A methionine on one of the target's helices lay amid the side chains of the starting nanobody (VHH), with a histidine and a phenylalanine nearby and charged residues around them. The target was a transposase IS200-like domain-containing protein from the Parcubacteria group. All structures and binding outcomes here were computed with a model, and none was measured.

Target sequence: MTRTDIEAKEGLWYWYHNISECYYHIQITVKYRKSLLNPETEKLILMALSGFKERFAIDIHEVGFDKDHLHILCRFLPKYSGGQVIGMIKSITASHIFKFIPTIKKDLWGGEFWTDGYYIATTGGKGNKAVIEQYIRNQGRNKDISQLKLFNI

Starting nanobody: DVQLVESGGGLVQAGGSLRLSCAASGFTFSKYFMYWGRQAPGKGREWVSGITDRGDLKAYASSVKGRFTISRDNAKNTLYLQMNNLKPEDTALYYCVKEKDPDDLSYLFDDDSLYWGQGTQVTVSS

The predicted pose of the binder on its target:
């Protein structure tokens, strides 16, 4: 089953047997709750996430930033667990940050950008999706998150 | 069977320009993020620039930002680095780097090696 086939089957993307649309709200936190989310690190995070849909079939629908939190609304194939998706997000985004801002490690004793923990919850349908989308859009003062070109520079 | 062949290095005066190329084969080039790395004499490897699989997002180390431009041509399976206003501290062996093959769990392990080319030497005289 191709990514195109998945997208063409609206409402059935994640589970062939589900009749409802299901999104996950993920939240992860910068190690030591440092305020390291700024325009430079956010750009690298967005770059790292930009390939997730095409490369992994992980559809990153919304991204929101706070001073020390990353908020993501996404959906993914049943072959992934929530923990696997979160691990990929943490690893790939941190790798990009450390590649291009290696000095940031001096502020992060132990070499980890994100804490070990996470928050994940299902949204349960279109109504819940819209409420969560608005919540994520309002986090961290990202008033222009509705611009669909978050990855277009 | 992944092959990355860099070219375009050479000797240049400070303030000059060079354009590096990397011919890629043995994989579907357009599916992968690509990078340039470098290693100066007596120093460890450092990341220089990166580009997304579609070429729409780019990243640069602070030491080269504004002077270097990464690009790719997916039809020709070629990665480029345009280097302007070169400085003696840019003297290094420059490597084309392919990100590791994606699978569900490969990104959870730090030990996975990247594919690095043989490198092309850039020498900037003062």
């Amino acid at each position: 089953m191709t990514r195109t086939d998945i997208e063409a089957k609206e409402g059935l993307w994640y589970w062939y047997h589900n009749i409802s649309e299901c999104y996950y709200h993920i939240q992860i936190t910068v190690k030591y709750r440092k305020s390291l989310l700024n325009p430079e690190t956010e750009k690298l995070i967005l770059m790292a996430l930009s390939g997730f849909k095409e490369r992994f079939a992980i559809d990153i629908h919304e991204v929101g930033f706070d001073k020390d939190h990353l908020h993501i609304l996404c959906r993914f194939l049943p072959k992934y667990s929530g923990g696997q998706v979160i691990g990929m997000i943490k690893s790939i985004t941190a790798s990009h940050i450390f590649k291009f801002i290696p000095t940031i490690k001096k502020d992060l004793w132990g070499g980890e950008f994100w804490t070990d923990g996470y928050y994940i919850a299902t949204t349960g349908g279109k109504g819940n999706k819209a409420v969560i989308e608005q919540y994520i859009r309002n986090q961290g003062r990202n008033k222009d998150i509705s611009q669909l070109k978050l990855f277009n520079i | 069977d992944v092959q990355l062949v860099e070219s375009g290095g050479g000797l240049v005066q400070a303030g000059g320009s060079l354009r590096l190329s990397c011919a890629a084969s043995g994989f579907t080039f357009s599916k992968y993020f690509m990078y340039w790395g470098r290693q100066a004499p007596g120093k460890g490897r450092e990341w220089v620039s990166g580009i997304t699989d579609r070429g729409d997002l780019k990243a640069y180390a602070s030491s080269v930002k504004g002077r270097f431009t990464i690009s790719r041509d997916n039809a020709k399976n070629t990665l480029y680095l345009q280097m302007n206003n070169l400085k003696p501290e840019d003297t290094a062996l420059y490597y084309c780097v392919k990100e590791k093959d994606p699978d569900d769990l490969s990104y959870l392990f730090d030990d996975d090696s990247l594919y690095w080319g043989q490198g092309t030497q850039v020498t900037v005289s003062s």

Residues are numbered sequentially along each chain, without an antibody numbering scheme. At the start, the methionine, target M47, met binder F33 in CDR1 and T52, L57 and A59 in CDR2. Binder Y35 hydrogen-bonded to target H96, while binder R54 and E99 formed salt bridges with target E54 and R55, respectively. Each candidate was made from the best design so far, the parent sequence, and compared with it. All mutations were in the binder.

F33->H with Y35->W greatly weakened predicted binding. In the parent sequence, F33 lay against target M47, G51, R55 and H96, and Y35 reached target H96, K99 and F100. Histidine is more polar than phenylalanine, and tryptophan is bulkier than tyrosine and lacks its hydroxyl. Either could have spoiled the fit, but the candidate had no reliable pose to inspect.

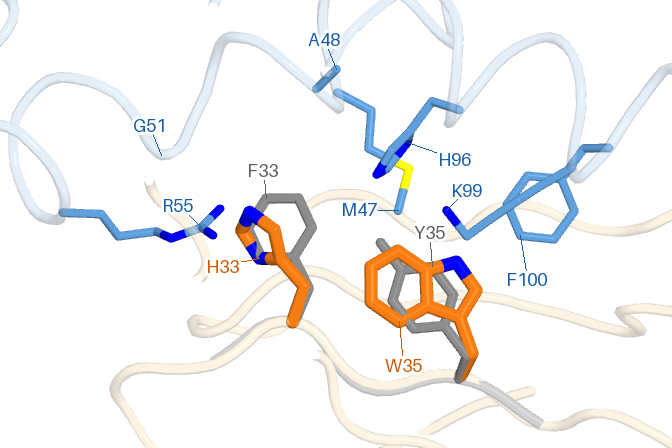
F33->H and Y35->W overlaid on the parent pose near target M47 and H96, with old side chains gray, new ones orange and target residues blue. Throughout, dashed lines are the polar contacts of just the one model drawn; the discussion ignores those that don't recur across predictions.

For T52->S with L105->Y, the direction of predicted binding was upward. The smaller serine only grazed target M47, and CDR3 position 105 had no stable contact before or after. The pose shifted: binder R54 lost its salt bridge to target E54, L57 left target I153, and D53 no longer sat near the like-charged E54. Relieving that repulsion may have helped, though neither mutation could be credited alone. Both entered the parent sequence.

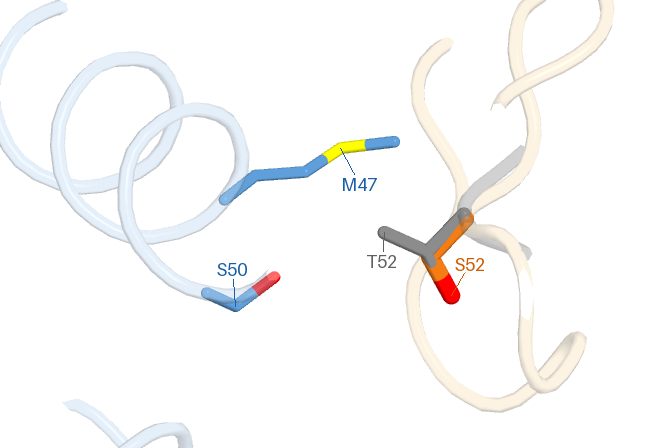
T52->S beside target M47 and S50.

Introduced into this new parent sequence, Y107->V and D111->W produced a large predicted loss. In CDR3, Y107 had rested against target M88, while D111 had no lasting contact. Valine may have been too short to replace the ring, or tryptophan may have disturbed the loop; no dependable pose emerged.

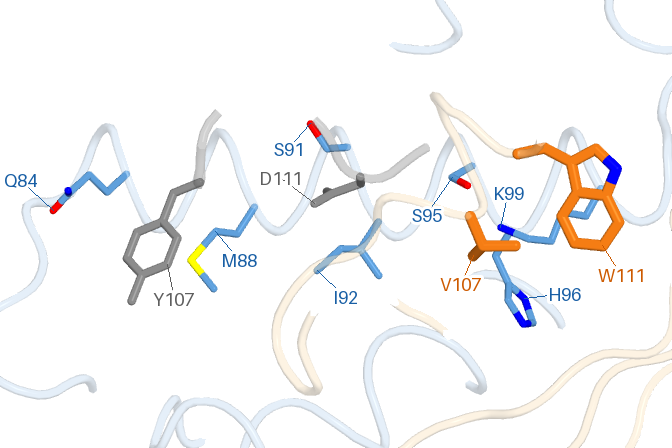
Y107->V and D111->W overlaid on the parent pose near target M88 and I92.

Introducing F33->T and D101->V lowered predicted binding sharply. Position 33 left target M47 and G51 for H96, and V101 in CDR3 found target F56, where the aspartate had no partner. The shifted pose added contacts, including a backbone hydrogen bond between binder K58 and target K43. These apparently did not make up for a small polar residue replacing the ring over M47.

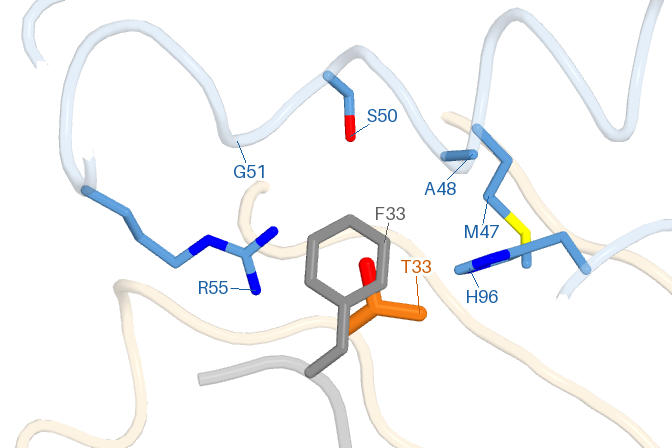
F33->T among target M47, G51 and H96.

The next candidate, F33->I with E99->D, was worth a look because it hardly moved predicted binding. Isoleucine kept target M47 and exchanged G51 for A48, and the shorter aspartate in CDR3 preserved the salt bridge to target R55. Binder L57 and K58 gained contacts while A59 lost M47. Keeping hydrophobic character and negative charge seemed sufficient, but the parent sequence stayed.

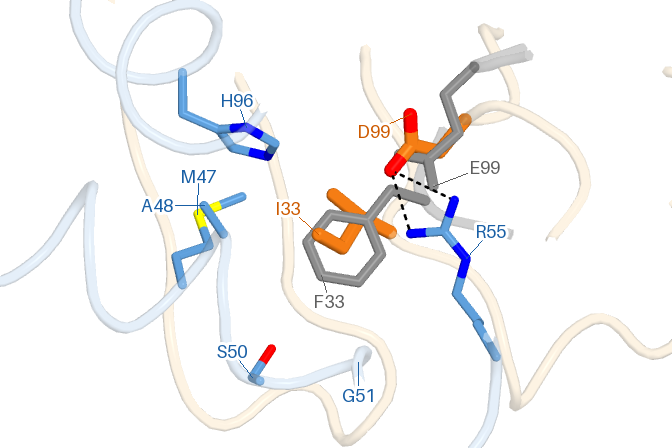
F33->I and E99->D near target M47, A48 and R55.

For D103->E with S113->G, the predicted verdict was neutral. Neither CDR3 position engaged the target consistently, before or after. The salt bridge from binder R54 to target E54 returned, along with the like-charge approach of binder D53, and the two may have offset each other. Neither mutation was kept.

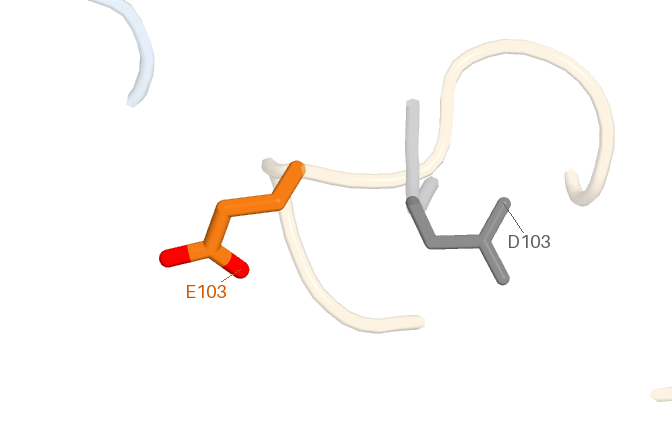
D103->E, with the old binder overlaid on the new pose and no target residue close enough to draw.

F33->S with Y35->R severely weakened predicted binding, and the pose became uncertain. Serine offered little to cover target M47, and arginine put a positive charge where tyrosine had lain against target K99. Both were plausible causes.

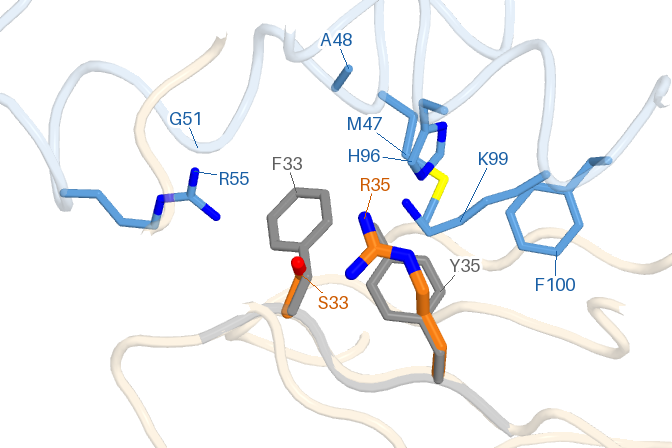
F33->S and Y35->R overlaid on the parent pose near target M47, H96 and K99.

With A59->F and D111->I, predicted binding went steeply downward. The methyl group of A59 had fitted against target M47 and F100, where a phenyl ring probably lacked room. D111 had no regular partner, but without a credible pose an effect on CDR3 could not be excluded.

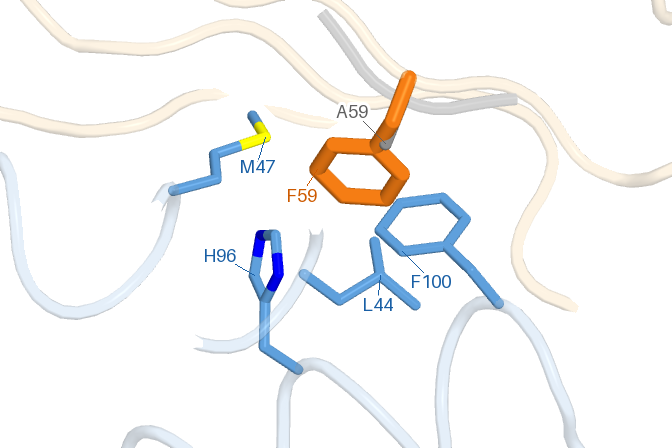
A59->F overlaid on the parent pose near target M47 and F100.

Placed in the parent sequence, F33->L and K58->Y produced no net predicted change. Leucine held target M47 but lost G51, and in CDR2, Y58 skimmed target K43 and M47 just as lysine had. Binder K31 gained target E54, while A59 lost M47. Like isoleucine, leucine seemed an adequate hydrophobic substitute, though the candidate was not adopted.

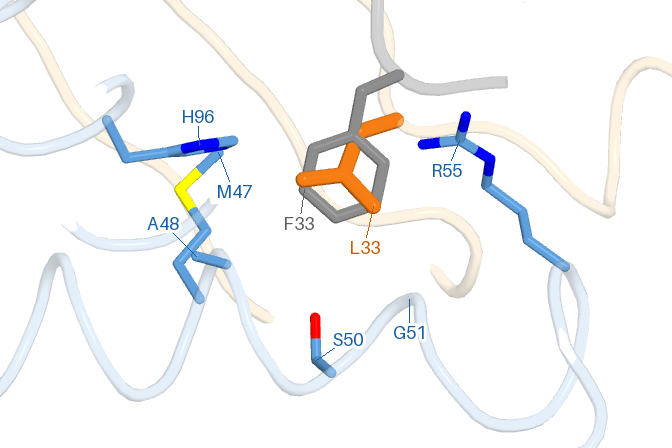
F33->L near target M47 and G51.

Introducing Y35->F and I51->T lowered predicted binding greatly and left no trustworthy pose. Phenylalanine kept the ring but removed the hydroxyl that bonded to target H96. That made the hydroxyl a suspect, but I51, which only brushed target M47, may have been supporting CDR2 in a way the polar threonine could not.

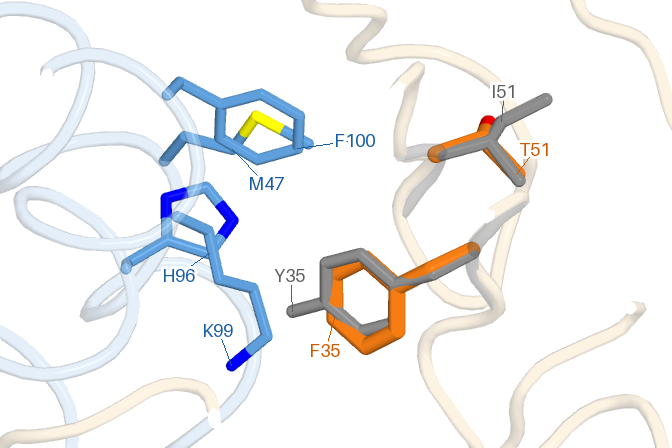
Y35->F and I51->T overlaid on the parent pose near target H96 and M47.

K31->M with L57->I deserved a look because it badly impaired predicted binding. K31 in CDR1 had only grazed target R55, whereas L57 lay against target M47. Isoleucine branches closer to the backbone and may have fitted less well, but the pose was unreliable and the contacts did not explain so large a loss.

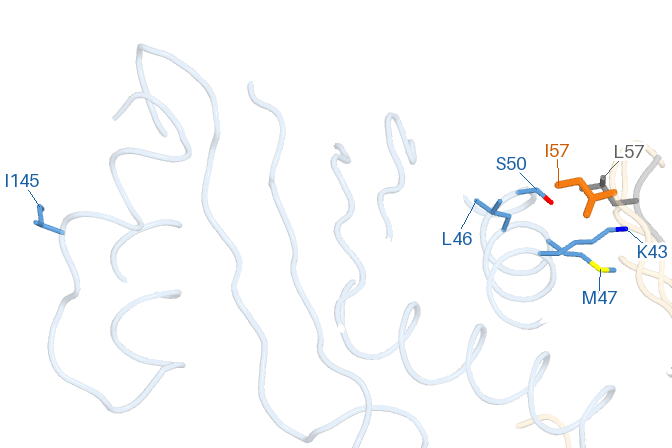
L57->I near target L46, M47 and S50.

For D112->E with L114->Y, the predicted verdict was favorable. Neither CDR3 position had held a stable contact, and E112 still had none. Y114, however, lay along target K99 and hydrogen-bonded to it and to target S95. A tyrosine can cover a lysine's hydrocarbon stem while offering a hydroxyl to polar groups, so it was the likelier contributor. Both mutations were carried forward.

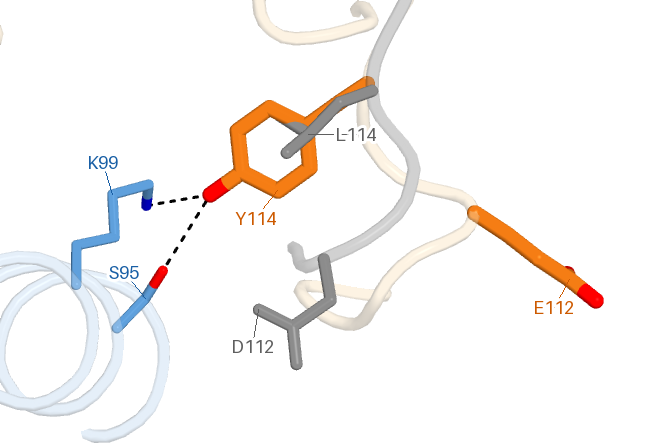
L114->Y and D112->E with target S95 and K99.

K31->Y with A59->L strongly weakened predicted binding against the updated parent sequence. K31 had been at the fringe of target E54 and R55, and A59 still sat against target M47 and F100. No convincing pose formed, again suggesting little room at position 59, although the tyrosine may have contributed.

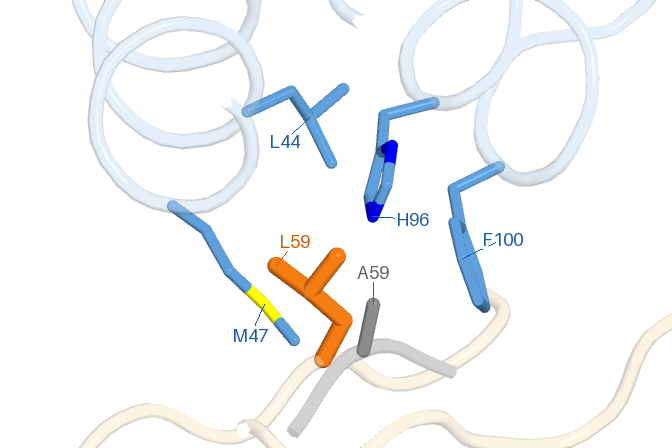
A59->L overlaid with target M47 and F100.

With I51->V and Y107->H, predicted binding stayed roughly level. Valine brushed target M47 as isoleucine had, while remaining hydrophobic. Y107 had no steady partner in this parent sequence, and histidine only just reached target S91, so little was lost or gained. The parent sequence was retained.

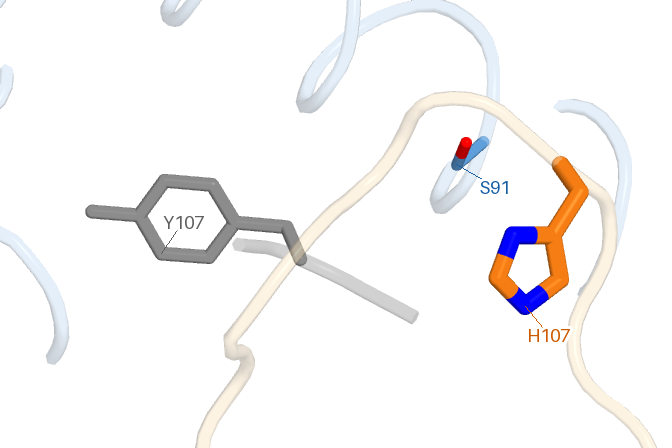
Y107->H near target S91, with the old binder overlaid on the new pose.

Brought into the parent sequence, G50->R and A59->P produced a large predicted loss, with no believable pose. Both CDR2 residues had faced target M47 and F100, G50 only lightly. Arginine probably forced bulk and charge into that hydrophobic space, and proline may have distorted the backbone.

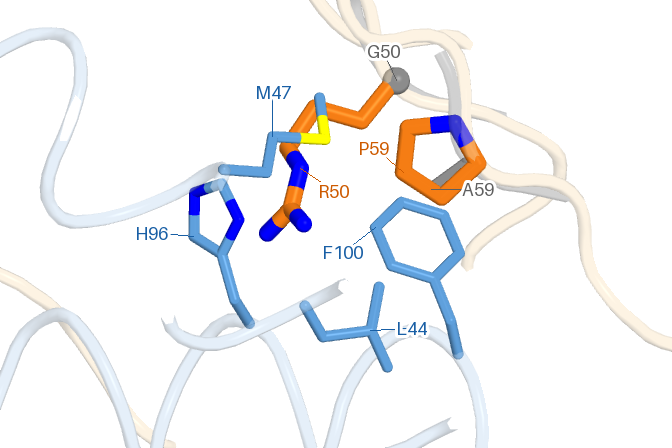
G50->R and A59->P overlaid on the parent pose near target M47 and F100.

Introducing Y35->R and F109->W lowered predicted binding drastically. Y35 had been nestled against target H96, K99 and F100, while F109 in CDR3 skimmed target M88 and S91. The pose was again unresolved. Arginine beside target K99 was the suspect shared with the earlier candidate, though the larger tryptophan could also have interfered.

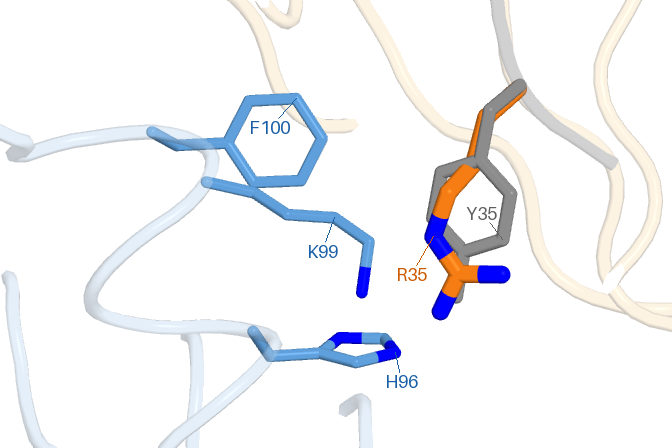
Y35->R overlaid on the parent pose near target H96, K99 and F100.

Y32->L with Y35->L merited a look because it heavily impaired predicted binding. In CDR1, Y32 had lain against target R55, and Y35 against target H96, K99 and F100. Leucine offers neither a flat aromatic face nor a hydroxyl, which may explain why no secure pose remained.

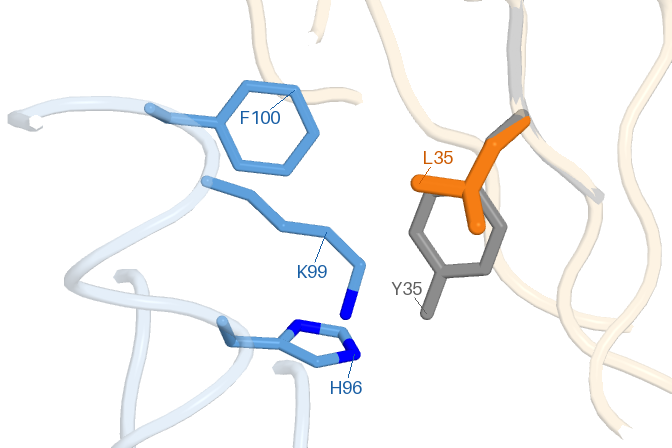
Y35->L overlaid on the parent pose near target H96, K99 and F100.

For Y32->W with K58->A, the predicted verdict was favorable. Tryptophan kept the contact with target R55, offering the arginine a broader aromatic face. Alanine still grazed target M47 but no longer approached target K43, perhaps easing repulsion between the lysines. The mutations were not separated, and both were kept.

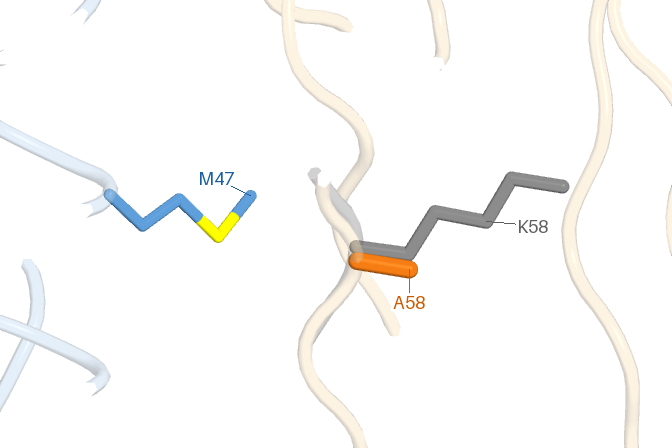
K58->A beside target M47.

That candidate was the best overall, with a confidently modelled interface and far better predicted binding than the start. It carried Y32->W, T52->S, K58->A, L105->Y, D112->E and L114->Y.

Final nanobody: DVQLVESGGGLVQAGGSLRLSCAASGFTFSKWFMYWGRQAPGKGREWVSGISDRGDLAAYASSVKGRFTISRDNAKNTLYLQMNNLKPEDTALYYCVKEKDPDDYSYLFDDESYYWGQGTQVTVSS

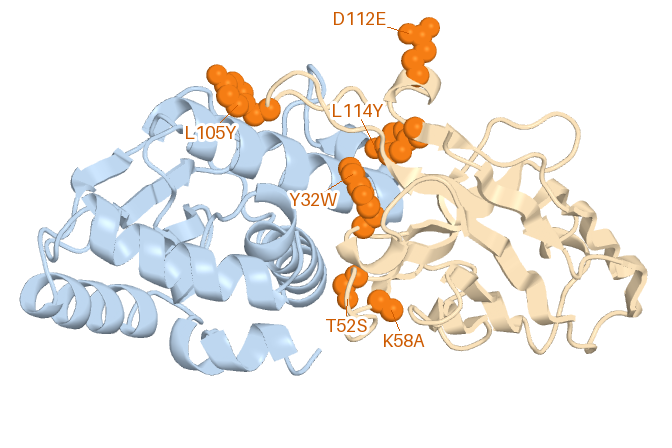
The final complex, with the target pale blue, the binder pale orange and side chains that differ from the start as orange spheres.

On this helical site, the predictions favor hydrophobic cover for target M47: phenylalanine, isoleucine or leucine at binder position 33, with L57 and a small A59 alongside. They favor tyrosine at 35, against target H96, K99 and F100, and at 114, reaching K99. Target R55 is suited by an acid at binder position 99 and an aromatic ring at 32. In the final model, binder Y107 also hydrogen-bonded to R55, Y105 covered target Q84, G87 and M88, and F109 met target A94, S95 and F98, though these contacts were not tested in isolation.

The predictions disfavor replacing Y35, putting polar residues at 33, and crowding positions 50 and 59. Because mutations always came in pairs, these are inferences, best supported at 33, 35 and 59, where the pattern recurred.